The starting design was a nanobody of 126 residues, modelled against a PqqD family peptide modification chaperone from Clostridiaceae, or possibly one domain of that protein. All structures and binding effects described here were predicted by computation, and none was measured in a laboratory. Residues are numbered sequentially along each chain, not by an antibody numbering scheme.

Target sequence: MIKDTQYILNPDYELRRLQNQLVLTEKNSANTNSELILLNSTGELIIENLLSKKNFKELLTIVSKAFNIQSDLILDDMNSFINNLLSKNIIIKIEK

Starting nanobody: QVQLVESGGGLVQAGDSLRLSCAASGRIFSDDIMGWFRQALGKEREFVAVIRWSGSFTYYTDSVKGRFTISRDNAKNTVYLQMNSLKPEDTAVYYCARWRPDPFSSSVSESTVDYWGQGTQVTVSS

Folding the sequences together gives this model.
């Protein structure tokens, strides 16, 4: 039950492409404390898939498959990334 | 231990050019981010420009666009800020900044800077 916690990109954020860089920015960033988040190809894949709700296992499978990397090798880094996004309210949990 | 050493500051007249240099110790990887902030007397430190070390991305604050150019030299582990058409409003202490790479993203803001230089003074007289 709790094992299937789902996540989604906070609708206050948007993906923008500046030059050859995918950037994640807050839509109403009048706040000077706003962060500019530069996504690499792995981060891009994760965020693009969080435009709809996904649980951690789905995201891990998507990344593992896309880059042909064993899930165990990226597990800790992905968990840290997801938790960091949660702590900054960039992605949000979907309950029930 | 990472160290950043700025140089190239000085006193110039409005309309002049200066090039700031920031030499970094240790290896710089293609995903690393480096950049410049500045702090005028009595004001908050503000973002000026950043560059991804690969050279694939640069970004400037609005007040310097078209006048300042950020670049890097891989062989010298050095980032540059070429400042053209200098104005008295550009007078500030300029700080070099470096962000460590993350596996999936790089967060770029003053609060996430991993390493700061000691600063170099640029003074533009009218």
């Amino acid at each position: 039950m709790i094992k299937d916690t789902q996540y989604i990109l906070n609708p206050d954020y948007e993906l923008r492409r500046l030059q050859n860089q995918l950037v994640l920015t807050e839509k109403n960033s009048a706040n000077t404390n706003s962060e500019l988040i530069l996504l690499n190809s792995t981060g891009e894949l994760i965020i693009e898939n969080l435009l709809s709700k996904k649980n951690f296992k789905e995201l891990l499978t998507i990344v593992s498959k896309a880059f042909n990397i064993q899930s165990d090798l990226i597990l800790d880094d992905m968990n840290s990334f997801i938790n960091n996004l949660l702590s900054k309210n960039i992605i949000i949990k979907i309950e029930k | 231990q990472v160290q950043l050493v700025e140089s190239g500051g000085g006193l110039v007249q409005a309309g002049d050019s200066l090039r700031l240099s920031c030499a970094a110790s240790g290896r710089i990887f293609s995903d690393d981010i480096m950049g410049w902030f500045r702090q005028a007397l009595g004001k908050e430190r503000e973002f000026v420009a950043v560059i991804r070390w690969s050279g694939s991305f640069t970004y400037y604050t609005d007040s310097v666009k078209g006048r300042f150019t950020i670049s890097r030299d891989n062989a010298k582990n050095t980032v540059y800020l070429q400042m053209n058409s200098l104005k008295p409003e550009d007078t500030a202490v300029y700080y070099c900044a470096r962000w460590r790479p993350d596996p999936f993203s790089s967060s770029v803001s003053e609060s996430t800077v991993d390493y700061w230089g000691q600063g170099t003074q640029v003074t533009v007289s009218s």

The nanobody's CDR3 loop ran along a strand of the target. The backbones of binder residues Val108, Ser106 and Phe104 formed hydrogen bonds with those of target residues Leu36, Leu38 and Asn40, respectively. The ring of Phe104 lay among the target's helices, against Thr42, Gly43, Ile46, Asp77, Met78 and Phe81. Beside it, the binder's Pro103 touched target Asp77 and bonded through its backbone to Asn40, while the binder's Ser107 hydrogen-bonded to target Glu35.

CDR2 covered a neighboring patch. Its Phe57 rested on the target's Leu18, Gln19, Gln21 and Leu38, and its Tyr59 on Leu18 and Leu36. The binder's Arg52 and the backbone of its Thr58 formed hydrogen bonds to target Gln21 and Gln19, respectively. From CDR1, Ile33 reached target Leu38. Each trial made one substitution in the best design so far, called the template, and was judged against it.

The first trial, F57K in CDR2, was predicted to destabilize the complex. The phenylalanine had spread across the target's Leu18, Gln19, Gln21 and Leu38, whereas the lysine variant could not be placed on the target with confidence. A flexible, charged chain was probably a poor cover for the leucines of this patch. The template kept Phe57.

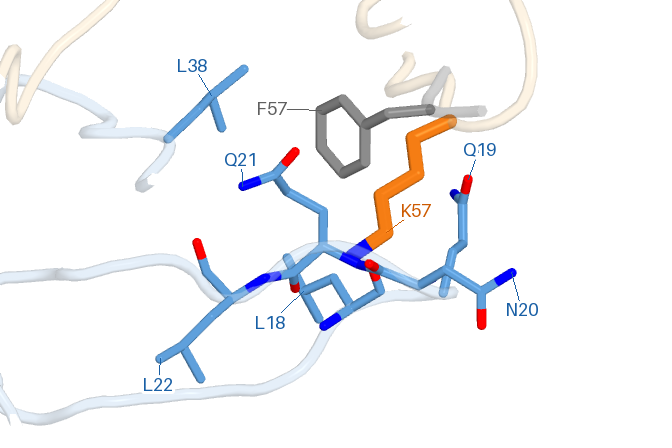
F57K, with the variant laid onto the earlier design's pose, near target Leu18, Gln19, Gln21 and Leu38; in the close-ups the old side chain is gray, the new one orange and the target's residues blue. Each close-up shows one of several predicted models, with close polar atoms joined by dashes; the text goes by what most predictions agree on, which may be fewer bonds.

At the same position, F57L made the nanobody a worse binder in the prediction. Leucine kept the hydrophobic character of the side chain, yet again no reliable pose emerged. This suggested that the patch needed the breadth or flatness of a ring as well as a nonpolar surface. The substitution was discarded.

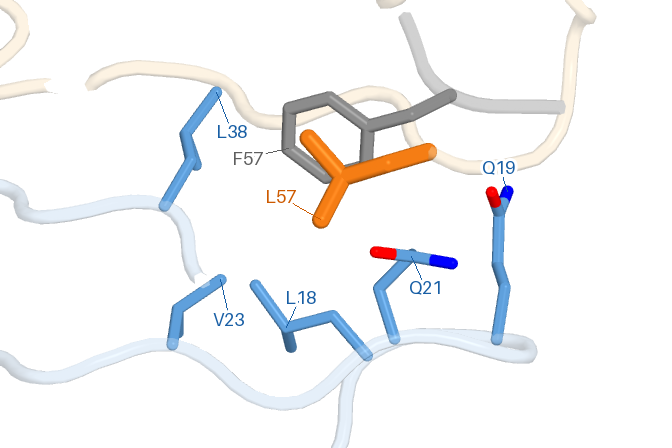
F57L beside the target's Leu18, Gln19, Gln21, Val23 and Leu38.

Following F57S, the nanobody was expected to bind less tightly. Its placement was also uncertain, so the new contacts could not be described. Serine is small and polar, and presumably left bare most of the surface that the ring had covered. The starting design remained the template.

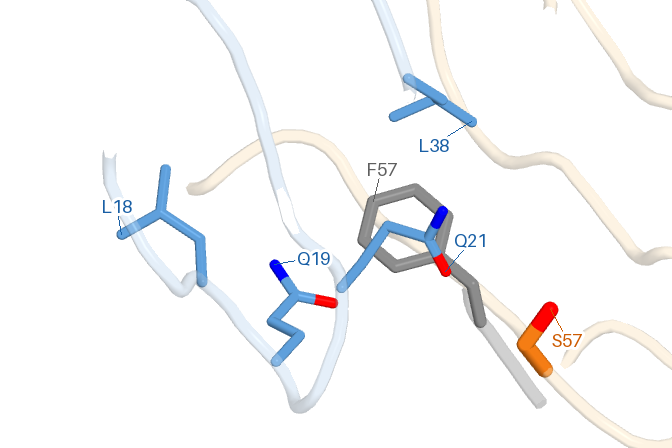
F57S with target residues Leu18, Gln19, Gln21 and Leu38.

The fourth trial, F104Y in CDR3, appeared from the model to favor binding. Tyrosine kept the backbone bond to target Asn40 and the contacts with Thr42, Ile46, Asp77, Met78 and Phe81, giving up only Gly43. Elsewhere, the binder's Ser107 gained a hydrogen bond to target Lys88, and the backbones of its framework residues Arg45 and Phe47 bonded to target Asn33. The added hydroxyl may have suited a pocket lined by polar as well as nonpolar residues, although it showed no hydrogen bond of its own. This variant became the template.

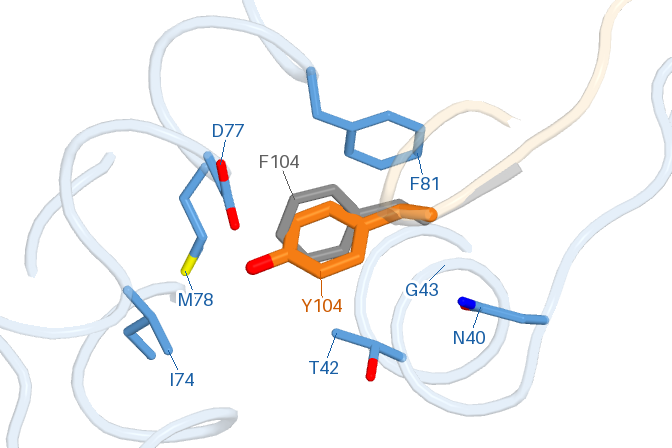
F104Y among the target's Asn40, Thr42, Ile74, Asp77, Met78 and Phe81.

Next door in CDR3, S105N was computed to reduce affinity. The serine had only grazed the target's Ile37, Leu38, Leu39 and Phe81. Asparagine pressed against Ile37 and Leu39 and hydrogen-bonded to Asn84 and Lys88, and the binder's Asp102 gained a salt bridge to target Lys88. However, binder residues Phe57, Pro103 and Tyr104 lost touch with target Gln19, Asp77 and Ile46, respectively. The larger side chain may have bought its polar bonds at the cost of packing elsewhere, and Ser105 was retained.

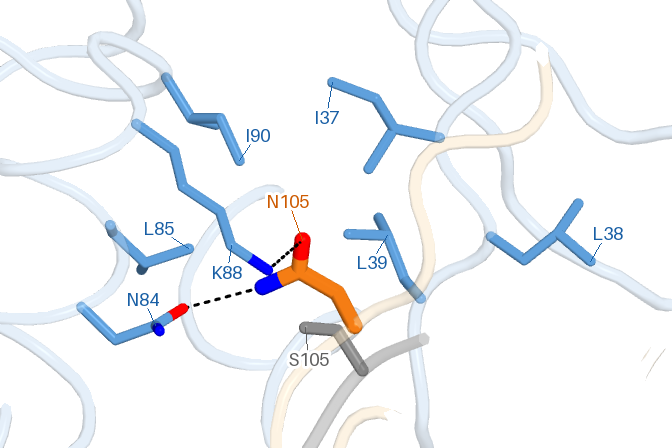
S105N near target residues Ile37, Leu39, Asn84 and Lys88.

The predicted outcome of S106T, one step further along CDR3, was a more stable complex. Threonine made the same backbone bond to target Leu38 as serine, and the framework bonds to target Asn33 disappeared, so the contacts did not explain the gain. One possibility is that threonine, whose branched side chain favors extended conformations, steadied the loop against the target strand. Thr106 was carried forward with Tyr104.

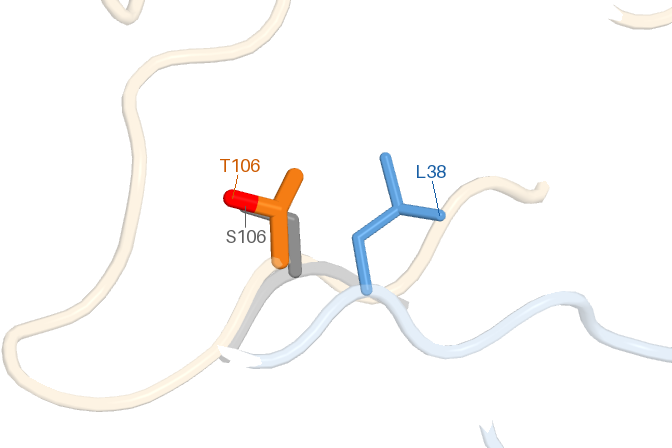
S106T next to the target's Leu38.

In the seventh trial, S109A in CDR3 made no appreciable difference to modelled binding. Serine and alanine both lay against target Glu35, which implied that the hydroxyl contributed little there. The template was left as it was.

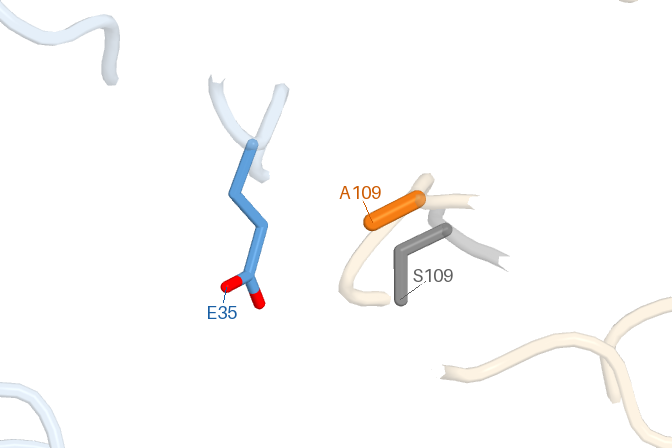
S109A next to the target's Glu35.

Following T106F, the nanobody was predicted to bind far less tightly. Threonine had sat where the two backbones met at target Leu38, and with phenylalanine the complex could no longer be modelled reliably. Since both serine and threonine had been accommodated, the likely difficulty was a bulky ring at a point of close approach. Thr106 stayed.

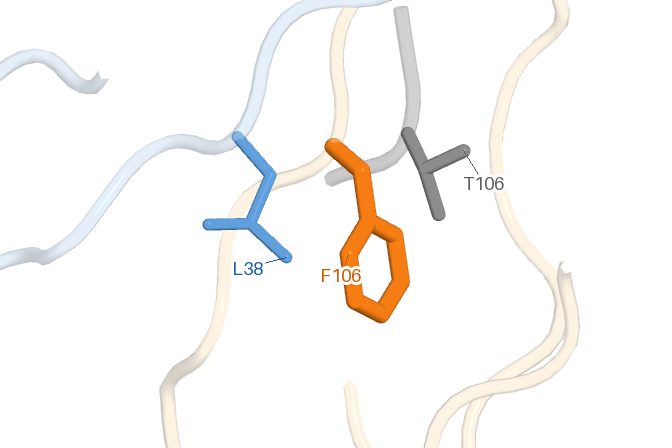
T106F with target residue Leu38.

The ninth trial, Y104F, restored the original residue in the presence of Thr106, and it seemed unfavorable to binding in the model. Phenylalanine kept the backbone bond to target Asn40 and most of the pocket contacts, but lost Met78. The binder's Pro103 also parted from target Asp77, while its Ser105 came against target Leu39. Tyrosine had thus been preferred in both backgrounds, perhaps because it filled the pocket more completely, and it was kept.

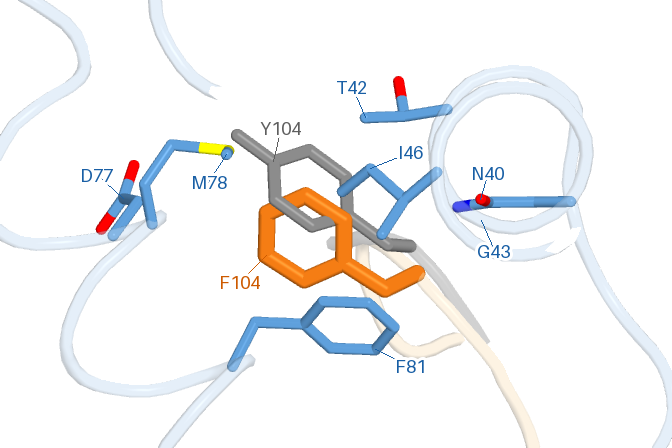
Y104F among target residues Asn40, Thr42, Ile46, Asp77, Met78 and Phe81.

For the adjacent CDR3 position, P103A was an affinity-enhancing change in the prediction. Like proline, alanine touched target Asp77 and bonded through its backbone to Asn40, so the contacts offered no explanation. Removing the proline ring may have freed the backbone to settle more comfortably beside the pocket. The template now carried Ala103, Tyr104 and Thr106.

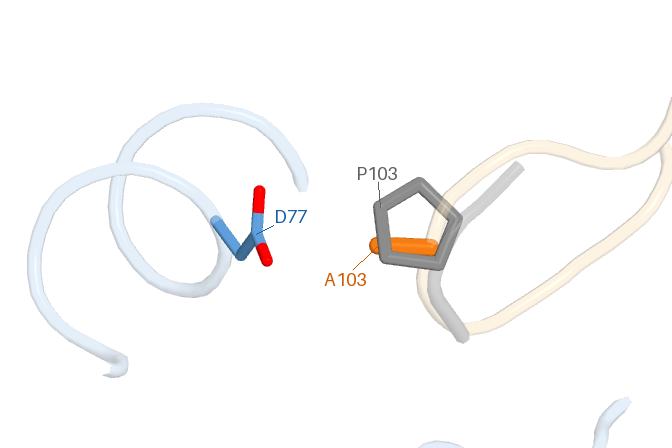
P103A next to the target's Asp77.

S109A was tried again on this template and left the computed stability of the complex about the same. As before, either side chain rested against target Glu35, consistent with a position indifferent to the hydroxyl. Ser109 was retained.

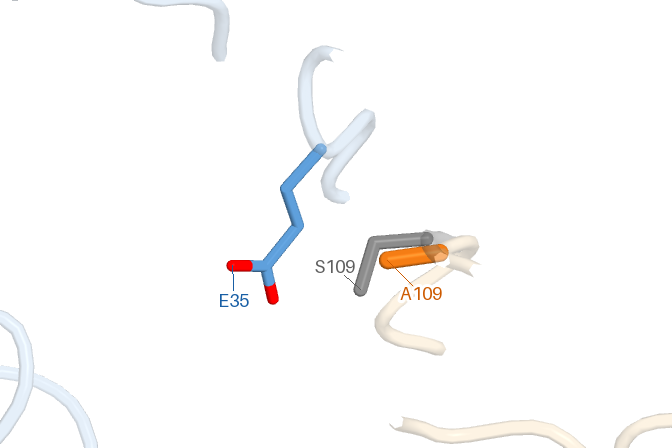
S109A in the eleventh trial, with target residue Glu35.

In CDR1, I33V made the nanobody bind about as well as before, according to the model. Isoleucine had leaned on target Leu38, and the shorter valine only brushed it. That contact was probably a minor one, perhaps because the binder's Phe57 and Val108 also covered this leucine. The template kept Ile33.

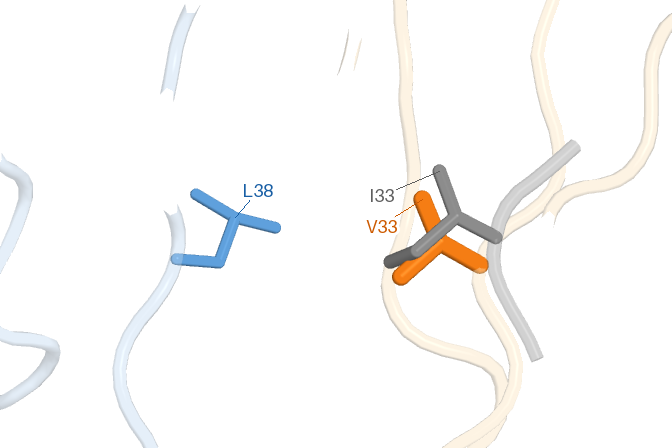
The binder's I33V beside the target's Leu38.

Following R52K in CDR2, the nanobody was expected to bind about as tightly as the template. Lysine reproduced the arginine's hydrogen bond to target Gln21. The binder's Phe57 gained contact with target Leu36, while its Val108 lost contact with Leu38. Either long, basic side chain apparently served as a donor to the glutamine, and Arg52 was left in place.

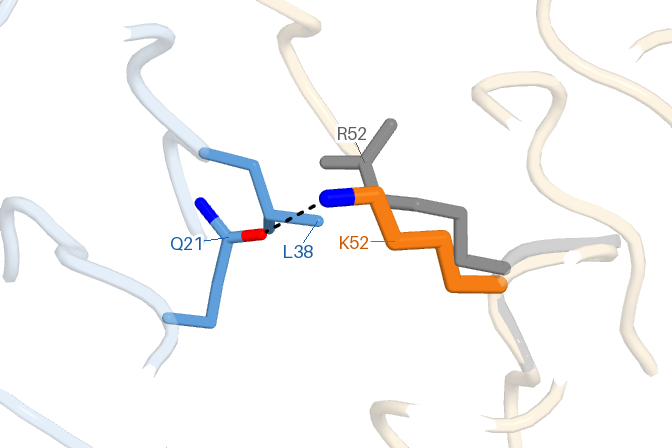
R52K with the target's Gln21 and Leu38.

The fourteenth trial, Y104L, appeared highly unfavorable to predicted binding. Leucine preserved the backbone bond to target Asn40, still touched Thr42, Ile46 and Phe81, and picked up Gly43 and Leu85, but it did not reach Asp77 or Met78. The binder's Ala103 also lost target Asp77, and its Ser107 lost the bond to Lys88, which instead formed a salt bridge with the binder's Asp102. A shorter, branched side chain seemed unable to span the pocket as the aromatic rings had. Tyr104 stayed.

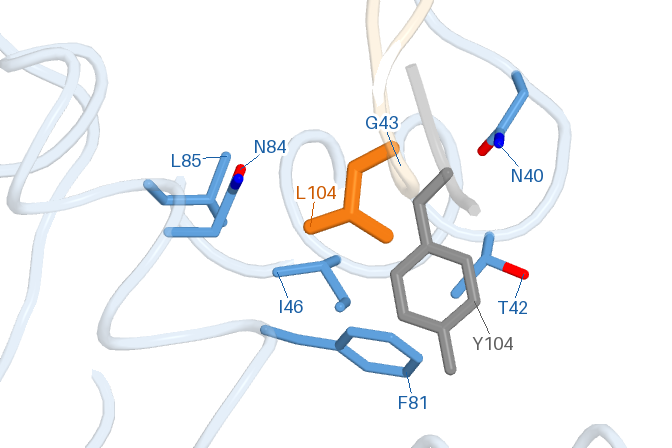
Y104L among the target's Asn40, Thr42, Ile46, Phe81 and Leu85.

Further along CDR3, V108W was computed to reduce affinity greatly. Valine had lain against the target's Leu36 and Leu38 while its backbone paired with Leu36. The tryptophan variant gave no trustworthy arrangement of the two proteins. Its indole was probably too large to fit there without prying the backbones apart, and it was rejected.

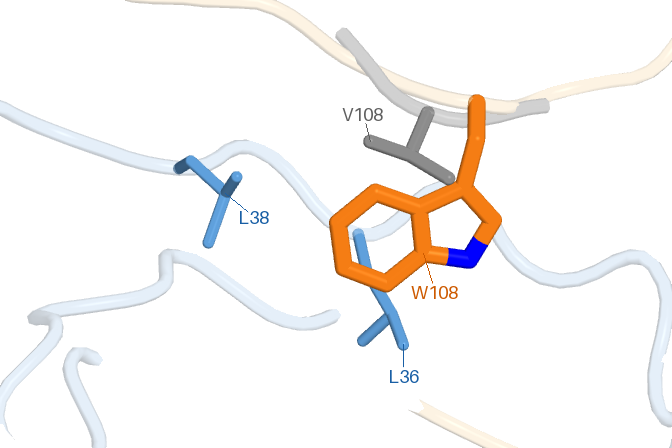
V108W with target residues Leu36 and Leu38.

The outcome of S107L, also in CDR3, was a complex of about the same predicted stability. Serine had hydrogen-bonded to the target's Glu35 and Lys88, whereas leucine lay against Ile37 and Lys88. Nonpolar packing may have compensated for the lost bonds, which are often worth little when water can replace them. The template kept Ser107.

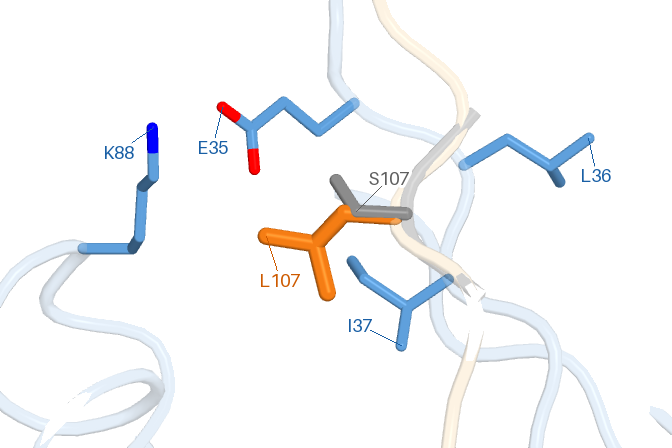
S107L near the target's Glu35, Leu36, Ile37 and Lys88.

Back in CDR2, F57I made the nanobody a far worse binder in the prediction. In this template, phenylalanine covered the target's Leu18, Gln19, Gln21, Val23 and Leu38, but isoleucine touched only Gln21. The binder's Ile33 lost target Leu38, and its Arg52 and Thr58 lost their hydrogen bonds to Gln21 and Gln19. Together with the lysine, leucine and serine variants, this suggested that the ring seated CDR2 and held its neighbors in place. Phe57 was retained.

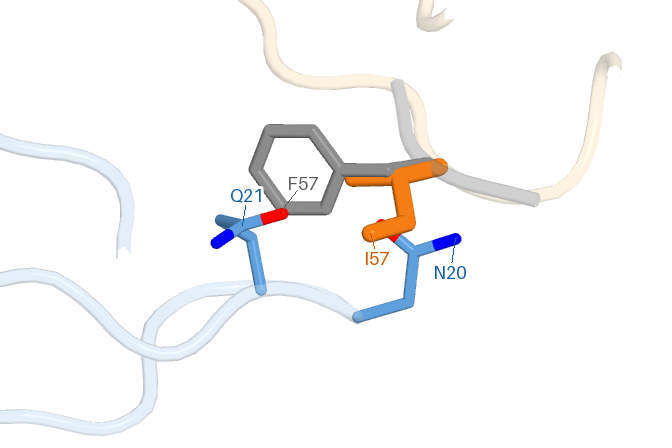
F57I near the target's Asn20 and Gln21, with the old binder laid onto the new pose.

The best design overall therefore combined P103A, F104Y and S106T, all in CDR3. It was predicted to bind far better than the starting nanobody, and its interface was modelled with confidence.

Final nanobody: QVQLVESGGGLVQAGDSLRLSCAASGRIFSDDIMGWFRQALGKEREFVAVIRWSGSFTYYTDSVKGRFTISRDNAKNTVYLQMNSLKPEDTAVYYCARWRPDAYSTSVSESTVDYWGQGTQVTVSS

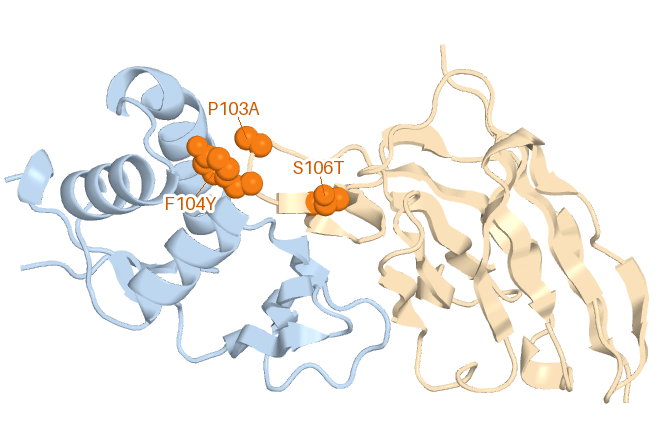
The whole final complex, with the target in pale blue, the binder in pale orange and the side chains that differ from the start as orange spheres.

For this target, the predictions favored two aromatic anchors and a closely paired CDR3 backbone. Binder position 104 occupied the helical pocket around the target's Ile46, Asp77, Met78 and Phe81, where tyrosine was preferred to phenylalanine and leucine fared much worse. Binder position 57 covered the patch around the target's Leu18, Gln21 and Leu38, and no charged, small or aliphatic replacement tested matched phenylalanine.

Along the target's Leu36 to Asn40, the predictions favored compact binder residues: alanine at 103, serine at 105, threonine at 106 and valine at 108. They tolerated conservative changes at binder positions 33, 52 and 109, and either serine or leucine at 107. They weighed against removing either aromatic anchor, placing bulky rings at 106 or 108, and adding polar bonds at 105 at the expense of the surrounding packing.